# Designing a minibinder for an Arthrobacter Clp R domain-containing protein

The target is a Clp R domain-containing protein from Arthrobacter.

Target sequence: MFERFAPSARETVTSAVHEAQIRGDRRIGTDHLFIGMLHDQEIVDALGVTLRHALDVDADLDSTALRAIGLNISGAASAWSTPPRMSRTAFSTGAKNVMRSALATAVASHSGTIKVHHIAVALLRLKAPDPAAALAAGLGIDATEAIAKLTRSEAA

Starting binder sequence: MLYAAFEEFIEIFAEMANFMVELAREQGFSEEEARRVRSDFARDPSEMREEYLRLQREYEERR

A model of the two together, with the target as the first chain:
Amino acid sequence: MFERFAPSARETVTSAVHEAQIRGDRRIGTDHLFIGMLHDQEIVDALGVTLRHALDVDADLDSTALRAIGLNISGAASAWSTPPRMSRTAFSTGAKNVMRSALATAVASHSGTIKVHHIAVALLRLKAPDPAAALAAGLGIDATEAIAKLTRSEAA
Amino acid sequence: MLYAAFEEFIEIFAEMANFMVELAREQGFSEEEARRVRSDFARDPSEMREEYLRLQREYEERR
């Protein structure tokens, strides 16, 4: 069976790459994918959050993490010179696993297309301390309720 | 710097395209099916450039 990316599913990935790039992040993580999917209005509606709100919450989480990292790793991190921006492993293991889960779900459901809600469900199932789980918690998202809405939207 | 950033965007996206091809093979896709996954994911550079520029405009509008 041939598998394709729905336009918004593909845009989730391209947006995540772009977001990480403009932030100067070395890796593309589950948080970037989470933000990327919020370009889809059906996802926005199902989760009850906006892209702007998620960006604000993510910025607050990064600020907190930077303080903690700055206190604990200032000596350890000094070994890193400016790393190459182009990396063969730019995507984190978590981000890769999300895409693996999305493809597997689409195949298992006999979908000819990977859709944005396959990615969204994979992201919503992640648990702390995953970056996407932290973002979802900061946004006040009920993962179980959101997944239920998204799977009902697929039936429509 | 826009040119260098766009080249990086293409290369990073190509890494995900390669990964998706590997996943398709793990799911038992034929080589023809795996090529189609790749082509849906990694498009030619002119299309990717227009997509990159759209993302840049959206970012500037959202700031």
């Amino acid at each position: 069976m041939f598998e394709r990316f729905a336009p918004s599913a593909r845009e989730t990935v391209t947006s995540a790459v772009h977001e990480a790039q403009i932030r100067g992040d070395r890796r593309i993580g589950t948080d970037h994918l989470f933000i990327g999917m919020l370009h889809d209005q059906e996802i926005v509606d199902a989760l009850g959050v906006t892209l702007r709100h998620a960006l604000d919450v993510d910025a607050d989480l990064d600020s907190t993490a930077l303080r903690a990292i700055g206190l604990n790793i200032s000596g350890a991190a000094s070994a890193w010179s400016t790393p190459p921006r182009m990396s063969r492993t730019a995507f984190s293991t978590g981000a890769k696993n999300v895409m693996r889960s999305a493809l597997a779900t689409a195949v298992a459901s006999h979908s000819g297309t990977i859709k944005v809600h396959h990615i969204a469900v994979a992201l919503l199932r992640l648990k702390a301390p995953d970056p996407a789980a932290a973002l979802a918690a900061g946004l006040g998202i009920d993962a179980t309720e959101a997944i239920a809405k998204l799977t009902r939207s697929e039936a429509a | 710097m826009l040119y260098a950033a766009f080249e990086e965007f293409i290369e990073i996206f190509a890494e995900m395209a390669n990964f998706m091809v590997e996943l398709a093979r793990e799911q038992g896709f034929s080589e023809e099916e795996a090529r189609r996954v790749r082509s849906d994911f990694a498009r030619d550079p002119s299309e990717m450039r227009e997509e990159y520029l759209r993302l840049q405009r959206e970012y500037e509008e959202r700031r």

All structures and binding outcomes here come from computer prediction, not from measurement.

## Round 1: Arg63Val

What does valine do at the binder's last position?

Result: Predicted binding is unchanged, and the starting design remains the baseline. Neither side chain holds a steady contact with the target.

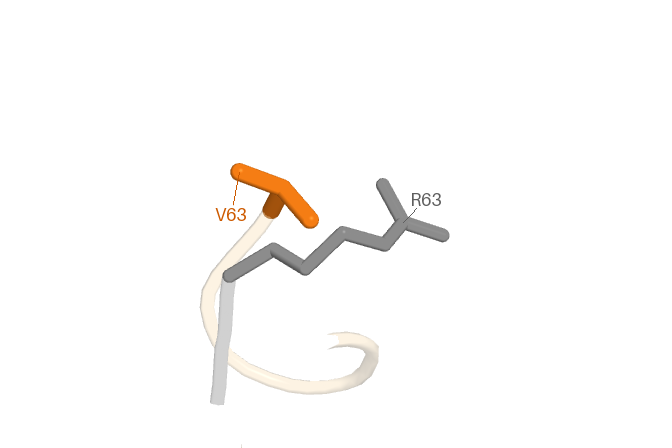
Arg63Val, with the old side chain gray and the new one orange; target residues would be blue, but none is close enough to draw. Only one of the repeated predictions is pictured each time, with dashes for its possible hydrogen bonds; the text counts only contacts that most of the models share.

## Round 2: Ala24Leu + Val37Thr

What follows from a larger residue in helix 1 and a more polar one in helix 2?

Result: The modelled interface deteriorates sharply, and both replacements are dropped. Ala24 only grazes target Leu103, and Val37 has no lasting partner. The variant cannot be placed reliably on the target, so contacts cannot explain the loss.

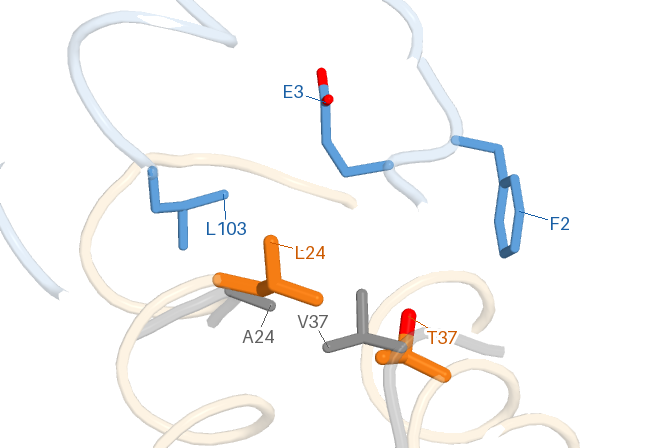
Ala24Leu + Val37Thr laid onto the earlier pose, with target Phe2, Glu3 and Leu103.

## Round 3: Ile12Ser + Asp40Ser

How does the binder fare with a serine in each of its first two helices?

Result: Computed binding goes up, making this the baseline. Ile12 touches target Val17, Ile28, Ala90 and Phe91; Ser12 keeps only Val17 but hydrogen-bonds to the backbone of target Thr89. Ser40 gives up a salt bridge to target Arg4 and a backbone hydrogen bond with Arg10, and settles against Phe5. Smaller side chains may seat the helices better, though neither replacement is tested alone.

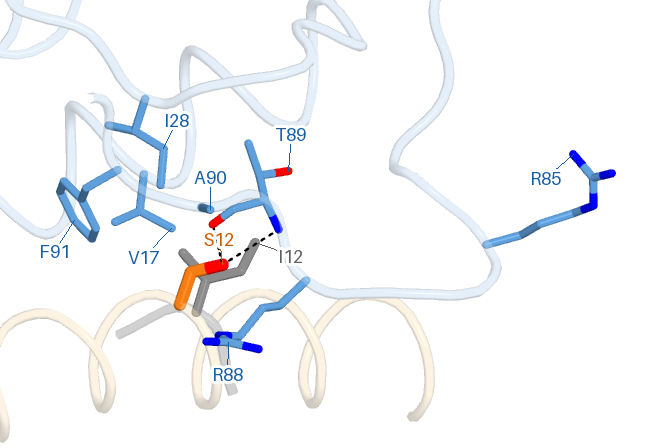
Ile12Ser, with target Val17, Ile28, Thr89, Ala90 and Phe91.

## Round 4: Glu11Pro + Arg43Lys + Leu55Phe + Arg62Trp

What about a proline in helix 1, a loop lysine and two aromatics in helix 3?

Result: The variant comes out behind in the prediction and is set aside. Phe55 adds target Glu11 and His39 to leucine's partners, while Trp62 trades a salt bridge with target Glu19 for contacts around Arg52. Pro11 still touches target Arg88, and Lys43 target Arg10. Proline's strain on a helix or the lost bridge may outweigh the added contacts.

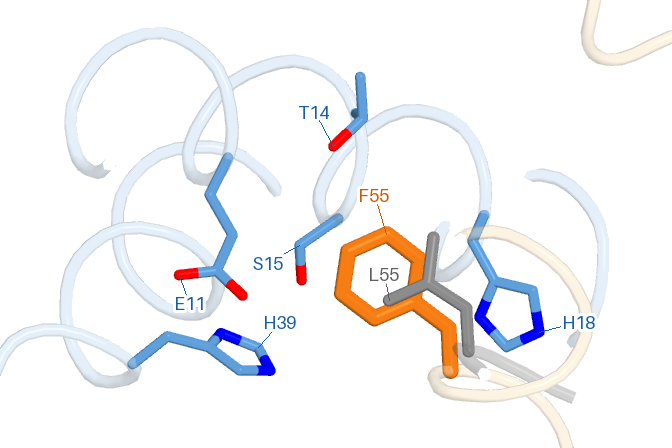
Leu55Phe, with target Glu11, Thr14, Ser15, His18 and His39.

## Round 5: Glu8Ala

What happens when this helix 1 glutamate is trimmed to alanine?

Result: The modelled interface improves, and Ala8 joins the baseline. Glu8 lies against target Ser87 and Arg88; Ala8 meets Met86 and Ser87, and binder Ala5 now reaches Met86 too. A short, helix-favoring side chain probably lets this target loop nestle closer.

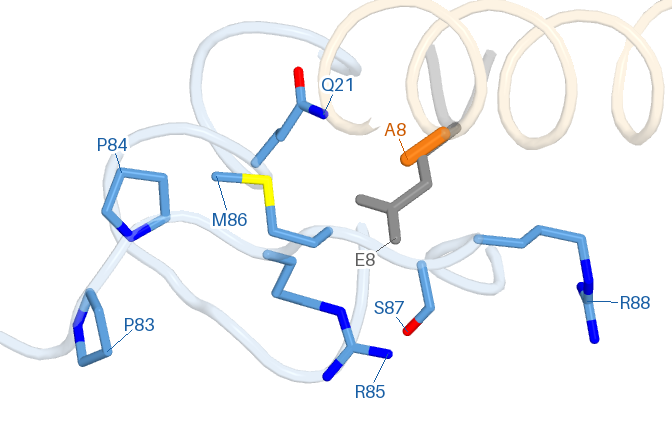
Glu8Ala, with target Met86, Ser87 and Arg88.

## Round 6: Met1Tyr + Arg62Gln

How do replacements at both ends of the binder play out?

Result: The variant is predicted to bind much more weakly, so the baseline stands. Tyr1 only brushes target Met86, which Met1 rests against. Gln62 stays beside target Leu55 but loses the salt bridge to Glu19. That bridge also disappears in round 4, suggesting it matters, though neither round isolates it.

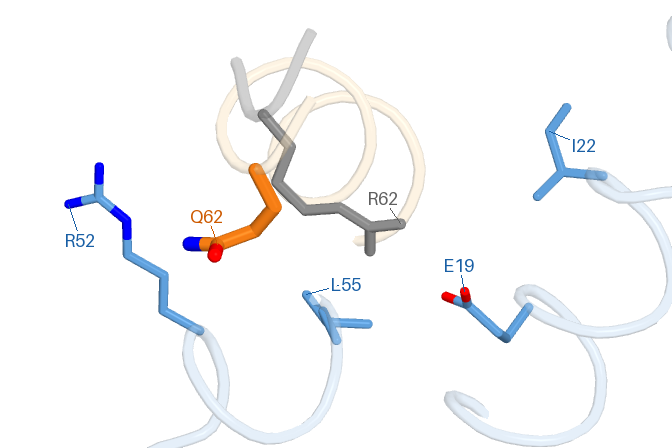
Arg62Gln, with target Glu19, Ile22, Arg52 and Leu55.

## Round 7: Phe13Leu + Val37Leu

What does leucine bring to these sites in helices 1 and 2?

Result: Predicted binding is improved, and both leucines carry forward. Phe13 contacts target Arg10, Val13 and Thr14, whereas Leu13 meets Thr14 and Val17; binder Phe41 picks up contact with Arg10. Leu37 adds target Phe5 to valine's contact with Arg4. Together they plausibly fit the nonpolar surface better.

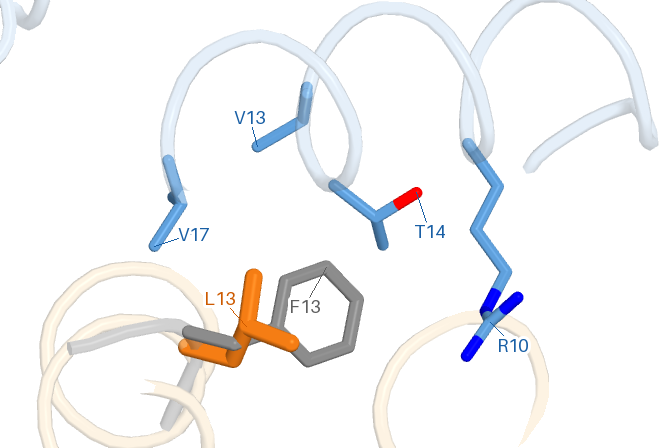
Phe13Leu, with target Arg10, Val13, Thr14 and Val17.

## Round 8: Gln56Ser + Glu58Arg

What comes of a shorter side chain and a charge reversal in helix 3?

Result: Computed binding holds level, and the baseline stays. Ser56 retains glutamine's hydrogen bond to target His18 with less packing. Arg58 turns a like-charge encounter with target Glu11 into a salt bridge, but loses a hydrogen bond to His39. These changes may offset each other.

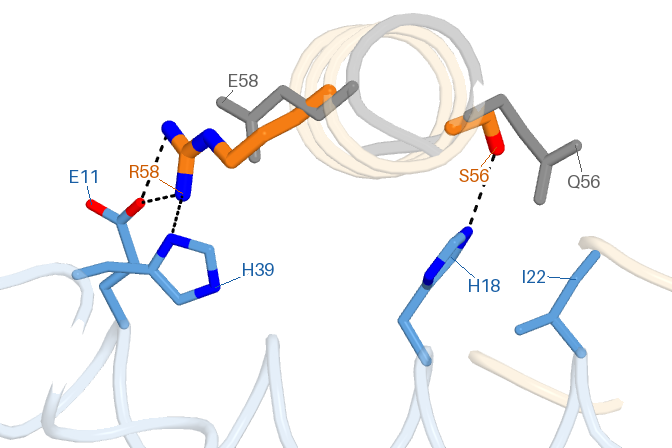
Gln56Ser + Glu58Arg, with target Glu11, His18, Ile22 and His39.

## Round 9: Tyr59His

How does histidine compare with tyrosine in helix 3?

Result: The prediction shows no real difference, so Tyr59 stays. Both rings lean on target Ile22, which seems to accept either.

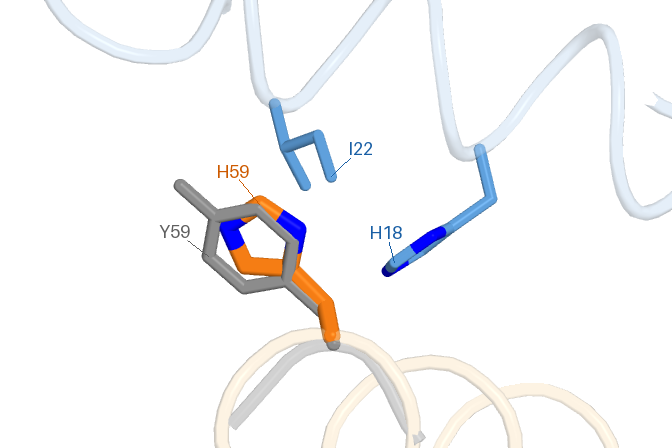
Tyr59His, with target His18 and Ile22.

## Round 10: Glu11Ala

What does removing this charge from helix 1 do?

Result: Predicted binding is unchanged, and Glu11 remains. Both residues touch target Arg88 without a salt bridge, so the charge apparently adds little.

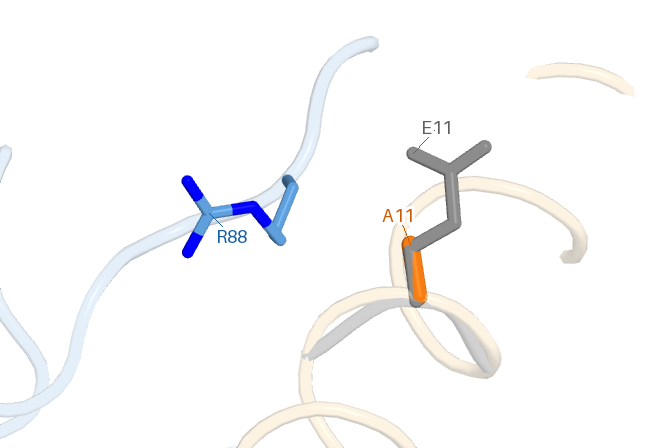
Glu11Ala, with target Arg88.

## Round 11: Ala5Gly + Ser12Pro + Leu23Val + Tyr59His

What if three helix 1 replacements accompany the histidine in helix 3?

Result: The variant draws level in the prediction and is not adopted. Gly5 keeps the backbone hydrogen bond to target Gln21 but loses Met86. Pro12 exchanges the bond to target Thr89 for contact with Ile28 and Phe91. Val23 adds target Leu103, and His59 stays on target Ile22. Gains and losses may cancel, and proline in helix 1 is evidently not always costly.

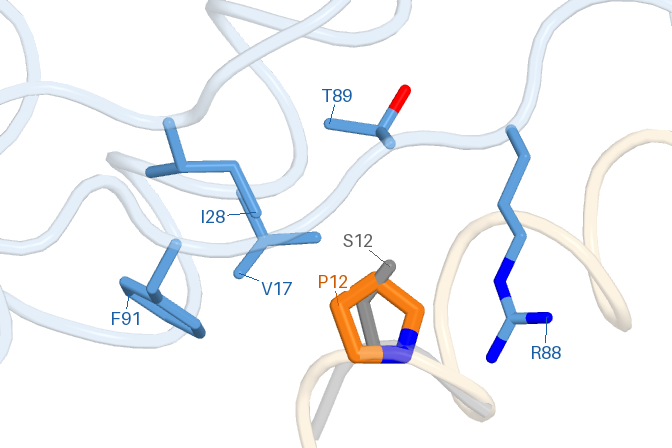
Ser12Pro, with target Val17, Ile28, Thr89 and Phe91.

## Round 12: Leu2Thr + Phe29Leu + Glu33Asp + Gln56Ser

How do four smaller side chains spread along the binder fare?

Result: This variant is predicted to bind more tightly and becomes the baseline. Loop residue Leu29 keeps target Val107 and swaps Glu3 for Phe2. Asp33 adds target Met1 and a hydrogen bond to the Phe2 backbone. Ser56 hydrogen-bonds to target His18, while Thr2 skims target Met86, where leucine has no steady contact. A closer hold on the target's N-terminus is a plausible cause, but the four share the credit.

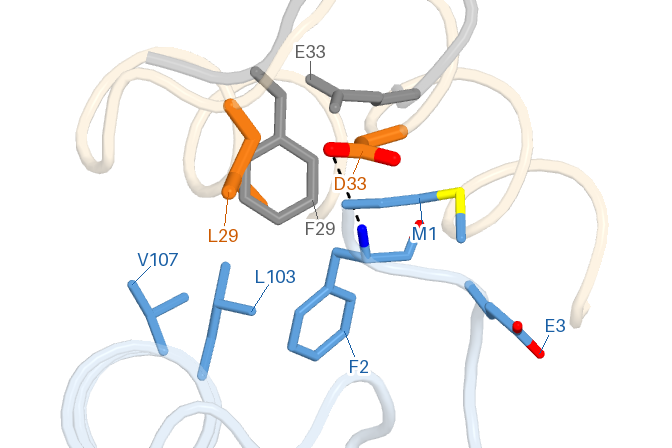
Phe29Leu + Glu33Asp, with target Met1, Phe2, Glu3 and Val107.

## Round 13: Glu15Asp

What is the effect of shortening this acid in helix 1?

Result: Computed binding stays about the same, and Glu15 is retained. Glutamate forms salt bridges with target Arg88 and Lys96 and touches Phe91; aspartate reaches only Arg88. One bridge appears to suffice.

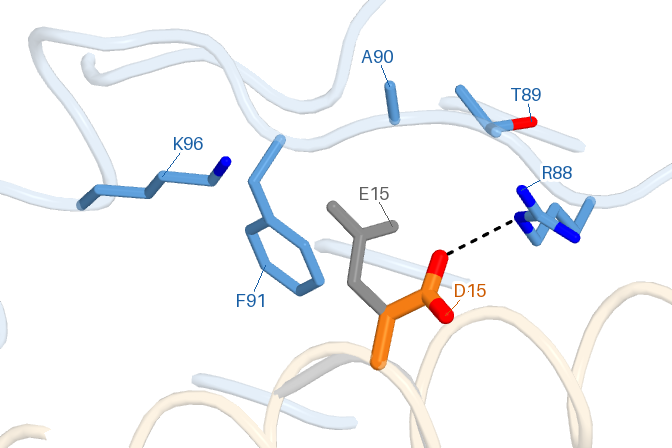
Glu15Asp, with target Arg88, Phe91 and Lys96.

## Round 14: Ala5His + Leu29Lys + Asp33Glu + Phe41Ala

What happens when helix 1, the following loop and helix 2 change together?

Result: Computed binding goes down, and none of the four is kept. His5 adds target Pro84, but Lys29 leaves target Phe2 and Val107 and sits near the like-charged Arg4. Glu33 loses its hold on the target's N-terminus, and Ala41 gives up target Phe5, Arg10, Val13 and Thr14. Lost nonpolar packing probably contributes.

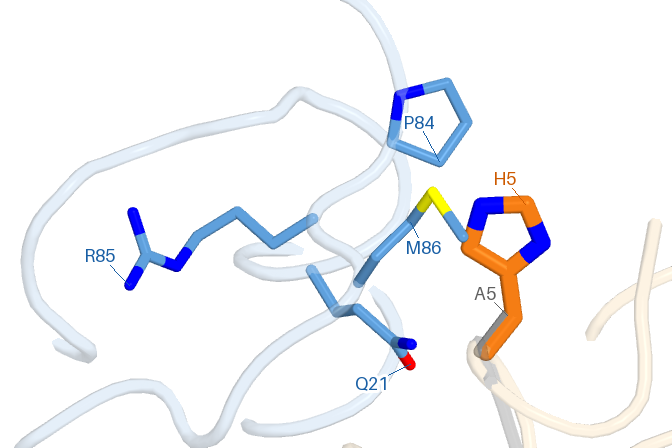
Ala5His, with target Gln21, Pro84, Arg85 and Met86.

## Round 15: Arg43Ala

How does alanine do in the loop after helix 2?

Result: The modelled interface is no better or worse, so Arg43 stays. Arginine presses against target Arg10 despite their like charges, while alanine hardly reaches it. Relieved repulsion may balance lost contact.

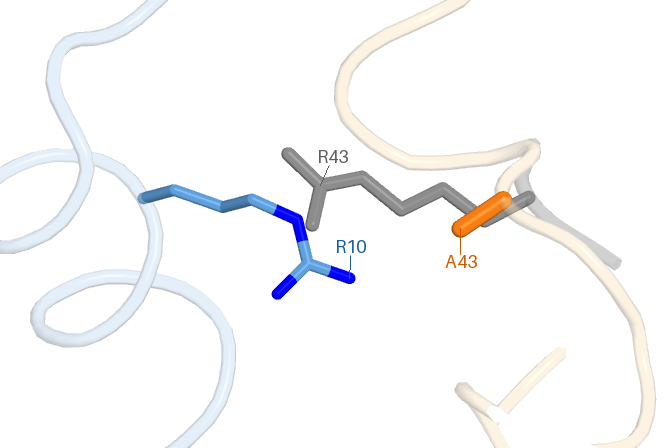
Arg43Ala, with target Arg10.

## Round 16: Phe19Tyr + Leu23Gln + Glu26Lys + Leu37Glu

What follows from three more polar side chains and a charge reversal in helices 1 and 2?

Result: Predicted binding is greatly reduced, and the baseline holds. The binder shifts on the target. Glu37 abandons target Phe2, Arg4, Phe5 and Leu103 for Ala90 and a salt bridge with Lys96. Tyr19 moves from target Lys96 to Phe2, Gln23 leaves target Met99 and Arg100, and Lys26 loses the Arg100 bridge. Polar groups likely suit the original hydrophobic patch poorly.

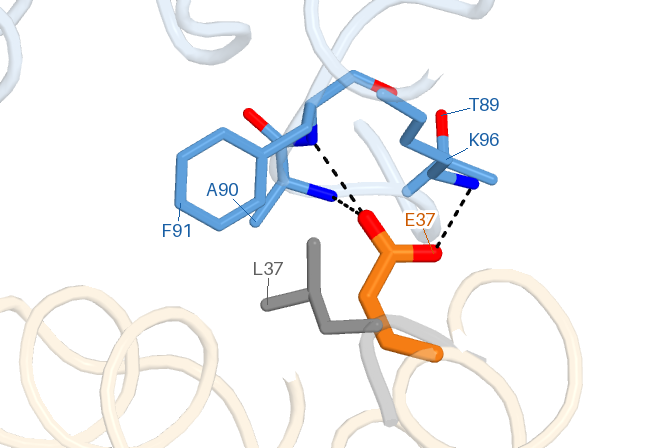
Leu37Glu, with the old binder laid onto the new pose, and target Thr89, Ala90, Phe91 and Lys96.

## Round 17: Glu26Tyr + Arg36Tyr

What do tyrosines do in place of two charged residues in helices 1 and 2?

Result: Predicted binding is essentially unchanged, and neither is adopted. Tyr26 loses the salt bridge to target Arg100, and Tyr36 only skims the target's N-terminus, where Arg36 rests on Glu3. Neither original contact seems essential.

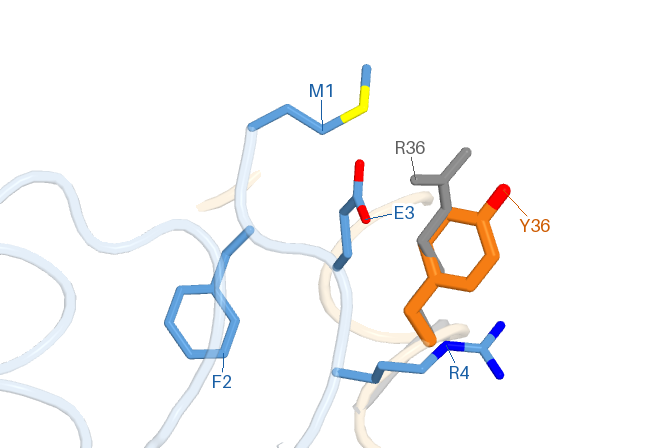
Arg36Tyr, with target Met1, Phe2, Glu3 and Arg4.

## The final design

The round 12 design is the best overall, far ahead of the start in the prediction and with a confidently modelled interface. It carries Leu2Thr + Glu8Ala + Ile12Ser + Phe13Leu + Phe29Leu + Glu33Asp + Val37Leu + Asp40Ser + Gln56Ser.

Final sequence: MTYAAFEAFIESLAEMANFMVELAREQGLSEEDARRLRSSFARDPSEMREEYLRLSREYEERR

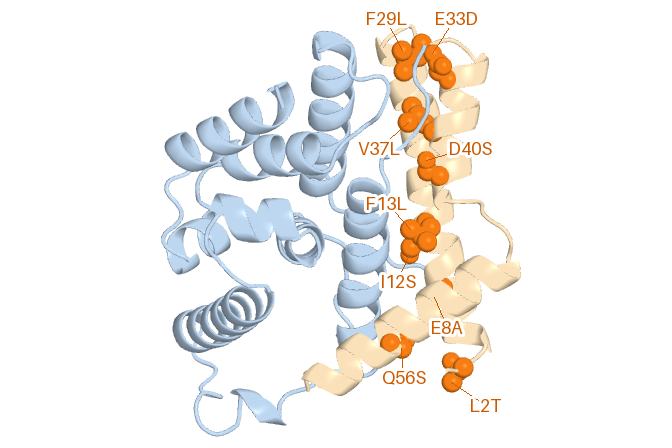
The final complex, with the target pale blue, the binder pale orange and side chains that differ from the start as orange spheres.

## What this target wants

The predictions favor a hydrophobic center: binder Leu13, Leu37 and Phe41, with the untested Phe9, Met16 and Met20, covering target Phe5, Val13, Val17, Phe91, Met99 and Leu103. Binder Leu29 and Asp33 hold the target's N-terminus, and Ser40 fits beside target Phe5.

Along the target loop from Met86 to Thr89, small side chains are favored at binder positions 8 and 12, with Ala8 the only gain traced to a single replacement. In helix 3, the models support a hydrogen-bonding residue at 56 for target His18 and, tentatively, arginine at 62 for target Glu19. Binder positions 11, 15, 43, 59 and 63 each tolerate a replacement on its own.

The predictions argue against polar or charged residues at binder positions 29 and 37, and against trimming Phe41, although this evidence comes from combined replacements. Extra contacts or a new salt bridge do not by themselves ensure better computed binding.